The target was 2-amino-4-hydroxy-6-hydroxymethyldihydropteridine pyrophosphokinase, a bacterial enzyme of folate synthesis. The site lay mainly along one helix and the strand beside it. All structures and binding effects described here were computed, and none was measured.

Target sequence: MQKQIFIGIGANLGSPLAQCQRALTLLSGHPQLHLVRTSSFYESEPLVPGGVSPKTVPCYVNAVCEMTTELSPAKVLEILIQIEKEMGRERRAKWESRIIDLDFLAYENVVLNSSQLTLPHPEMAHRSFVLVPLCEIAPQWMHPVLKKTVGEMVQLMGQNQKITPLMLLTR

Starting minibinder, 75 residues: QNEAEDLFRLREVYRRARAWLASHPESDRKRYVEGDAEQLAFVRDLIAQSDDPDERRMLLRTLRRIIAKIEQYMQ

Predicted complex (target, then binder):
Amino acid sequence: MQKQIFIGIGANLGSPLAQCQRALTLLSGHPQLHLVRTSSFYESEPLVPGGVSPKTVPCYVNAVCEMTTELSPAKVLEILIQIEKEMGRERRAKWESRIIDLDFLAYENVVLNSSQLTLPHPEMAHRSFVLVPLCEIAPQWMHPVLKKTVGEMVQLMGQNQKITPLMLLTR
Amino acid sequence: QNEAEDLFRLREVYRRARAWLASHPESDRKRYVEGDAEQLAFVRDLIAQSDDPDERRMLLRTLRRIIAKIEQYMQ
């Protein structure tokens, strides 16, 4: 039985849009994961003390995708870690920052709280770079613990960080 | 492993996927074909931008996997 999952995707190093696109293509190419839809890519400027625009600090690019799978939550997490390693191993020394972050956001309405994996993602309800893209593709998804839709969670979070969709042309 | 052949096949499969979507609006596999067809354009652009032979090899493998999945969904 195919299970609905949501994956958060983020990068702020090198060419962050290209890194997010690479991660999406690797996810889509995995034989046991099936891509359903992706959000727009969103850009956010990092906040600095005093509210000054940090033109010297890299912006983040984030997206969320919906996939389906017959795999267990543990196996999905394993695949996300493998993709993060493959992207990082090709370009980084041991002391460099990770090129891509893949966040396991949700697996159906499963509530899981183990040492290796917490579902839904424990930080998702206060991260605009998760909730805004997720709201674009699944505004009615109900958080099984908070008993709030994604749309409601976006409203409750307010505007504590600016996030702007990127415009992409498909060829 | 022939990059030119893979890129020609990408264009062929993308065109076929768009036609298939127009002719099968009620298929329960439509969502998968739409998702993966979008990724073909991304992977094409990533290959064009890459100067790293190992990265290009990874992207070509991924391209072949996505093509195979699209063809399977359209059967």

The binder's second helix ran along target residues A18 to S28 and reached the strand at H34, L35 and V36. Its third helix covered the stretch from R22 to H34. Each variant was compared with the parent sequence, meaning the best design up to that point. Changes always refer to the binder.

The first variant changed T to K at position 62, where the threonine had rested against target T25. It was predicted to bind far worse, and no reliable binding arrangement emerged. A long, charged side chain probably fitted poorly where the two helices came close.

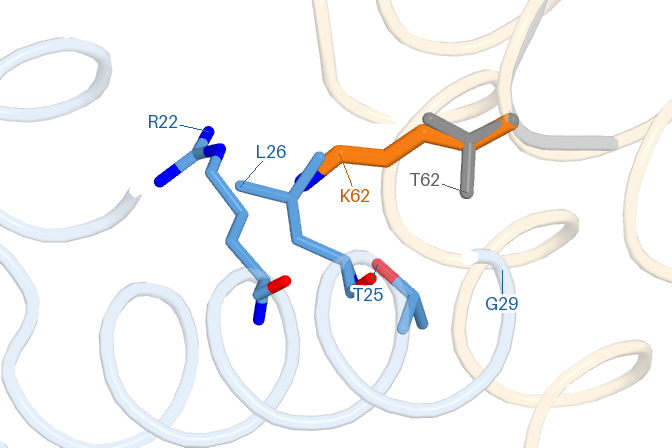
T to K at position 62, overlaid on the parent's pose near target R22, T25, L26 and G29, with the old side chain gray, the new one orange and target residues blue. Only one of the repeated predictions is pictured each time, with dashes for its possible hydrogen bonds; the text follows the consensus of the predictions, so the two can differ.

Next came G to A at position 35, in the second helix, where glycine had only grazed target L35 and V36. The calculation strongly favored it, and it became the parent sequence. The alanine sat against target L35, and binder K69 gained contact with target H30. The added methyl probably filled a small gap, and alanine also stabilizes helices better than glycine.

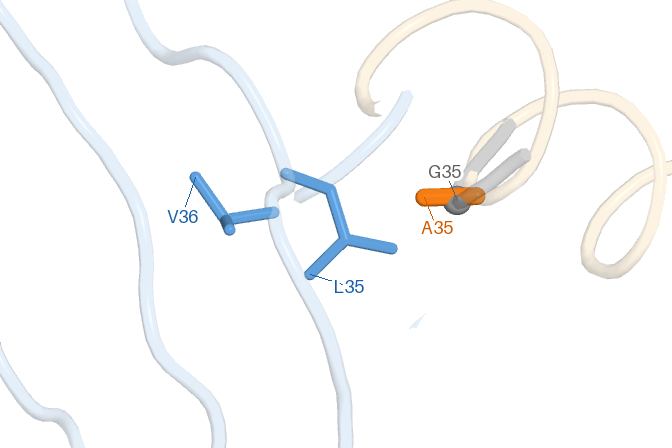
G to A at position 35, with target L35 and V36.

One variant combined A to I at position 35 with M to Y at position 58. The alanine had touched target L35, while the third-helix methionine had brushed target R22 and E86. The pair underperformed badly in silico, leaving no trustworthy model of the complex. Both changes added bulk, and either could have been responsible.

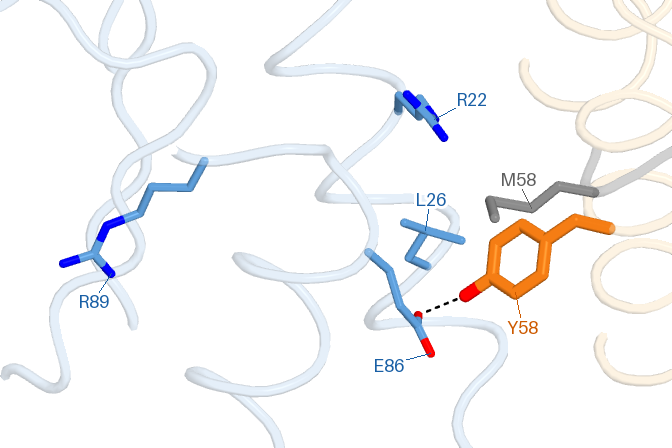
M to Y at position 58, with target R22, L26, E86 and R89.

Y to P at position 32 replaced a second-helix tyrosine that lay against target H34 and V36 and hydrogen-bonded to target T68. This was predicted to be highly deleterious, and the binder could not be placed with confidence. Proline offers neither an aromatic surface nor a hydroxyl, and it may also have distorted the helix.

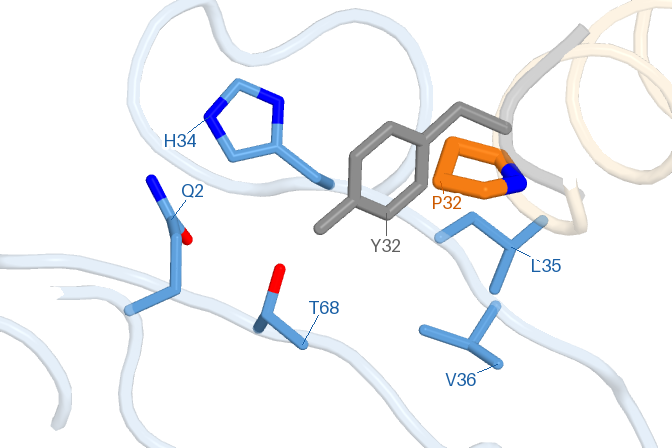
Y to P at position 32, overlaid on the parent's pose near target H34, V36 and T68.

Y to H at position 32 was then paired with D to A at position 36, replacing the same tyrosine and an aspartate hydrogen-bonded to target S28. The variant was predicted to bind worse. Histidine kept target H34 and bonded to the backbone of target L35, but lost V36 and T68, while the alanine hardly reached S28. Either set of losses could explain the result.

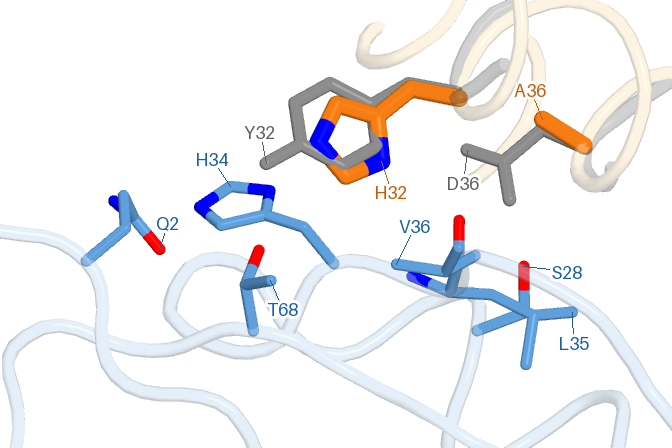
Y to H at position 32 and D to A at position 36, with target S28, H34, L35, V36 and T68.

Q to N at position 39 shortened a second-helix side chain that had leaned on target S28 and L35. The calculation disfavored it. Asparagine touched target T25 and hydrogen-bonded to S28 but no longer reached L35, and binder F42 lost target Q21. The new bond apparently did not make up for the lost packing.

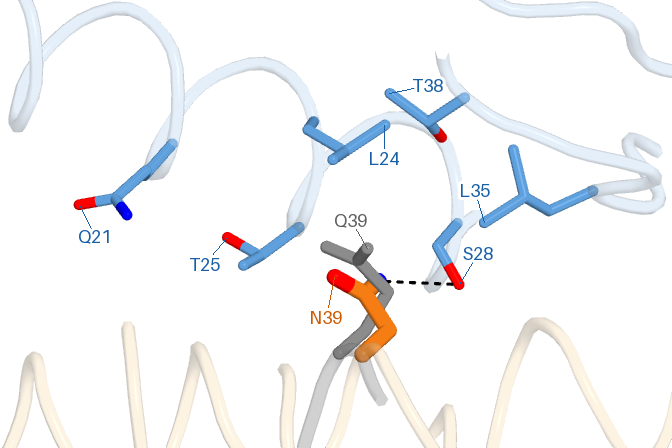
Q to N at position 39, with target Q21, T25, S28 and L35.

With D to W at position 36, the aspartate bonded to target S28 gave way to tryptophan. Predicted binding was far worse, with no dependable placement of the binder. The large ring probably crowded this spot while giving up the aspartate's hydrogen bond.

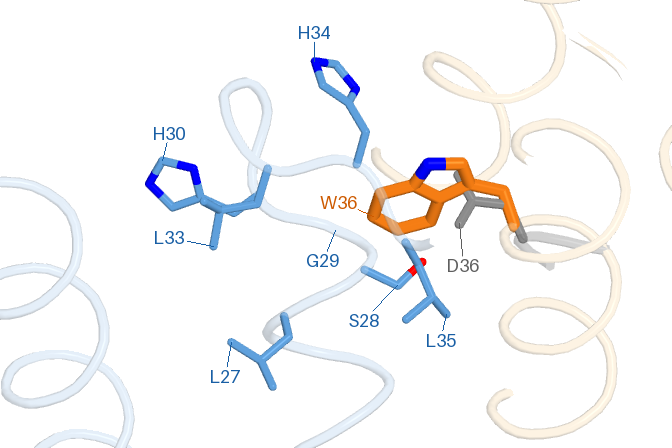
D to W at position 36, overlaid on the parent's pose near target S28, G29, H30 and L33.

T to K at position 62 was tried again, now in the parent sequence carrying alanine at 35, where the threonine touched target T25 and L26. It again underperformed by a wide margin in silico and gave no credible complex. The repeat supported the inference that this position had little room for lysine.

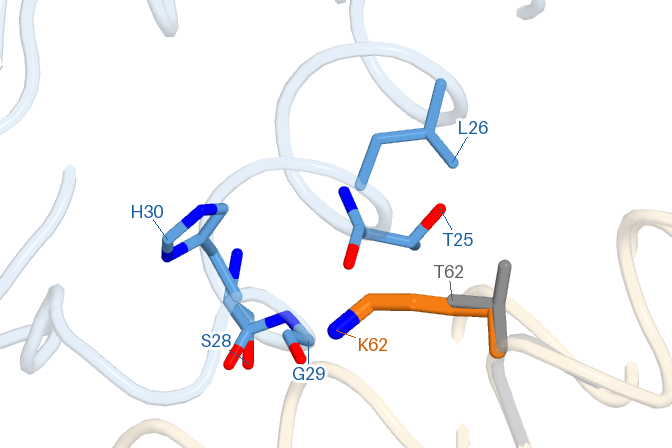
T to K at position 62, overlaid on the parent's pose near target T25, L26, S28 and G29.

E to Q at position 55 removed a charge from the third helix. The glutamate had formed a salt bridge with target R22 in the starting design but only skimmed it in this parent. The change was predicted to be neutral and was not kept. Glutamine skimmed R22 too, suggesting that the charge had contributed little here.

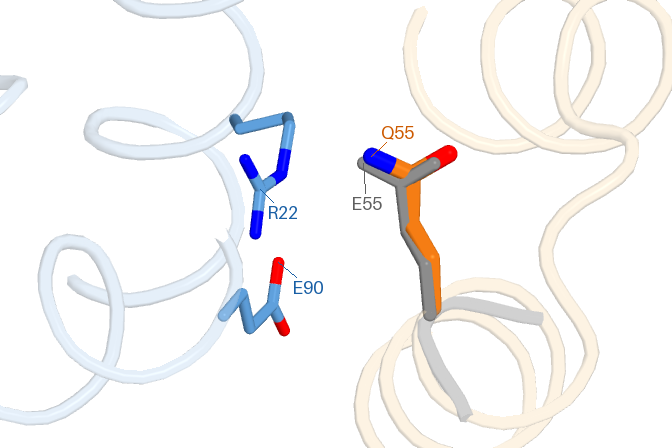
E to Q at position 55, with target R22 and E90.

A to V at position 35 enlarged the side chain lying against target L35. It was strongly disfavored by the calculation. Valine still touched L35, but binder F42 lost target Q21, and binder R31 bonded to the backbone of target V36 while approaching the like-charged target R37. The branched side chain may have nudged the helix out of place, which would also fit the earlier isoleucine variant.

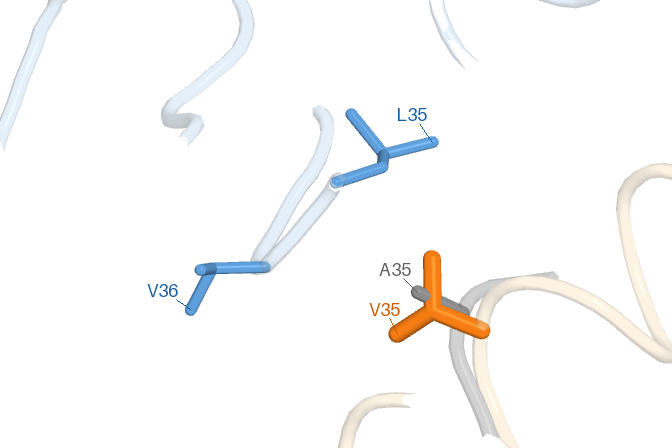
A to V at position 35, with target L35 and V36.

Y to L at position 32 put an aliphatic group in place of the tyrosine that contacted target H34, V36 and T68. This variant underperformed in silico. Leucine retained H34 and V36 but could not bond to T68, and binder T62 and K69 lost their packing with target L26 and H30, respectively. Hydrophobic contact alone seemed an incomplete substitute for tyrosine in this parent.

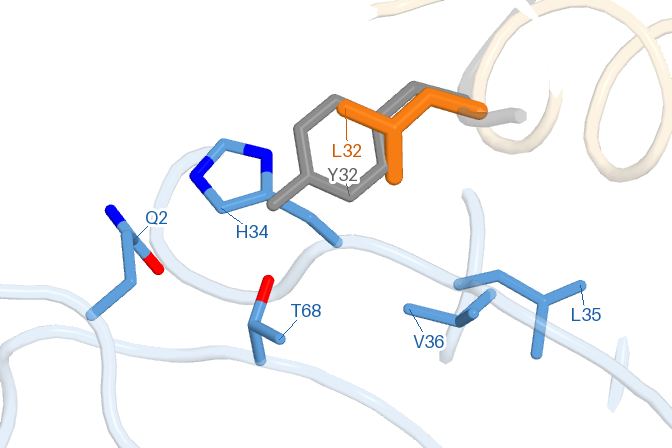
Y to L at position 32, with target H34, V36 and T68.

Q to E at position 39 came together with K to A at position 69. The glutamine had touched target S28 and L35. The third-helix lysine had hydrogen-bonded to the backbone of target S28, H30 and L33 and lain against G29 and H30. The combination was predicted to be severely deleterious, and no convincing complex formed. Lysine suits the exposed carbonyls at a helix end, so its loss was a plausible cause, but so was the new charge near target L35.

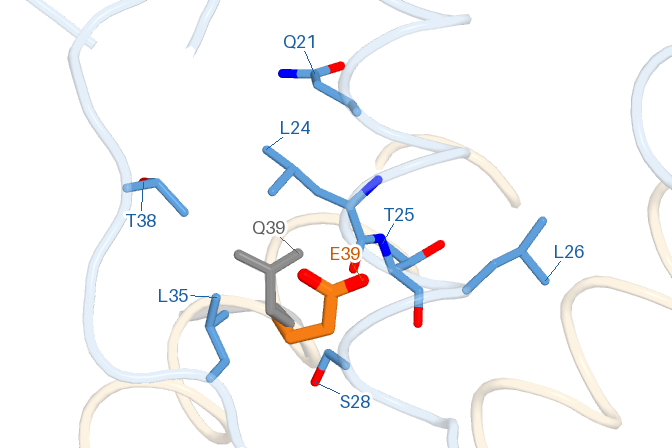
Q to E at position 39, overlaid on the parent's pose near target L24, T25, S28 and L35.

V to L at position 43 lengthened a second-helix residue resting on target T25. The variant was predicted to bind better and became the parent sequence. Leucine touched the same T25, so the contacts did not explain the gain. A snugger fit or leucine's greater helix propensity may have helped.

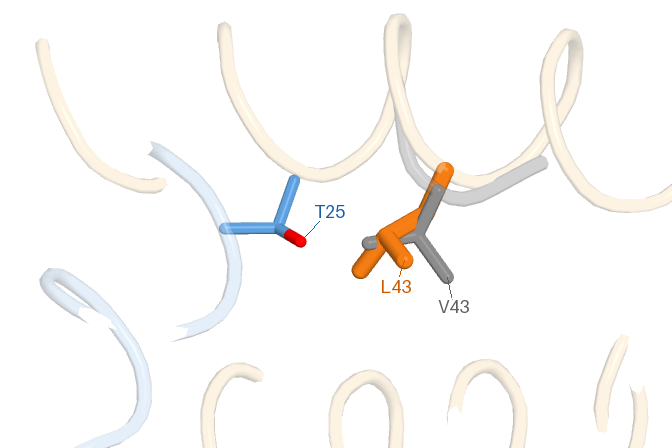
V to L at position 43, with target T25.

A to L at position 41 was combined with F to I at position 42. The alanine had made no lasting target contact, while the phenylalanine had touched target Q21 and F41. The pair outperformed the parent in silico, and both changes were carried forward. The leucine also made no lasting contact, and the isoleucine kept only Q21. Binder M58 gained target E90, while binder R31 lost target V36 and binder Q39 lost target S28. The binder may have settled differently, but neither change could be credited alone.

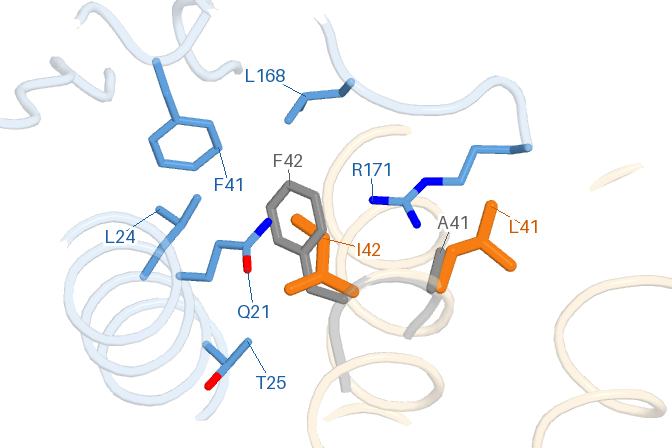
F to I at position 42 and A to L at position 41, with target Q21, L24, T25 and F41.

Y to L at position 32 returned alongside Q to V at position 39. The tyrosine had contacted target H34, V36 and T68, and the glutamine target L24 and L35. The calculation found little difference, so the parent sequence stayed. Leucine again held H34 and V36 without the T68 bond, and valine touched target T25 and S28. Since leucine alone had been disfavored, the valine or the newer parent may have compensated. Neither the T68 bond nor glutamine's reach to L35 appeared indispensable.

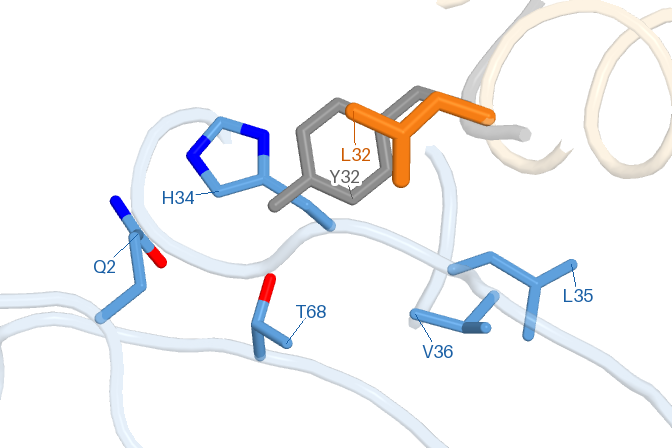
Y to L at position 32, with target H34, V36 and T68.

D to N at position 52 neutralized a loop aspartate that had only fleetingly met target E90. Predicted binding was essentially unchanged, and the change was not kept. Asparagine made no persistent target contact, and binder M58 lost E90. This position probably lay too far out to matter much.

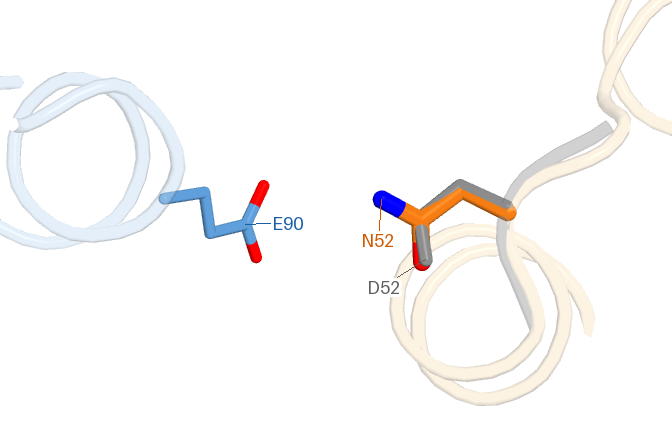
D to N at position 52, with target E90.

The best design overall carried G to A at position 35, A to L at 41, F to I at 42 and V to L at 43. It was predicted to bind far better than the starting design, with a confidently modelled interface.

Final sequence: QNEAEDLFRLREVYRRARAWLASHPESDRKRYVEADAEQLLILRDLIAQSDDPDERRMLLRTLRRIIAKIEQYMQ

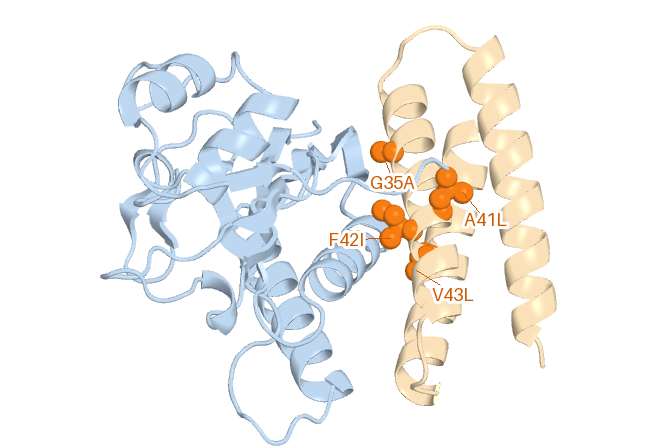
The whole final complex, with the target pale blue, the binder pale orange and side chains that differ from the start as orange spheres.

For this target, the predictions favor a close fit along the binder's second helix. Against target L35 and V36, they prefer alanine at position 35 to glycine or valine. They favor leucine at 43 against target T25 and, as a pair, leucine at 41 with isoleucine at 42, the latter facing target Q21. Tyrosine at 32, aspartate at 36 and glutamine at 39 are the best-supported choices for covering the strand and bonding to target T68 and S28, although leucine at 32 with valine at 39 was tolerated.

On the third helix, the predictions favor compact threonine over lysine at 62, and are consistent with keeping lysine at 69 for the target's backbone carbonyls. The final model also had binder L46 against the target helix, Y73 against target H34, and salt bridges from binder D54, E55 and R61 to target R92, R22 and R91, and E90, respectively. Of these positions only 55 was varied, and removing its charge, like that at 52, made little predicted difference. The calculations argue most strongly against branching at 35, proline at 32, tryptophan at 36 and lysine at 62.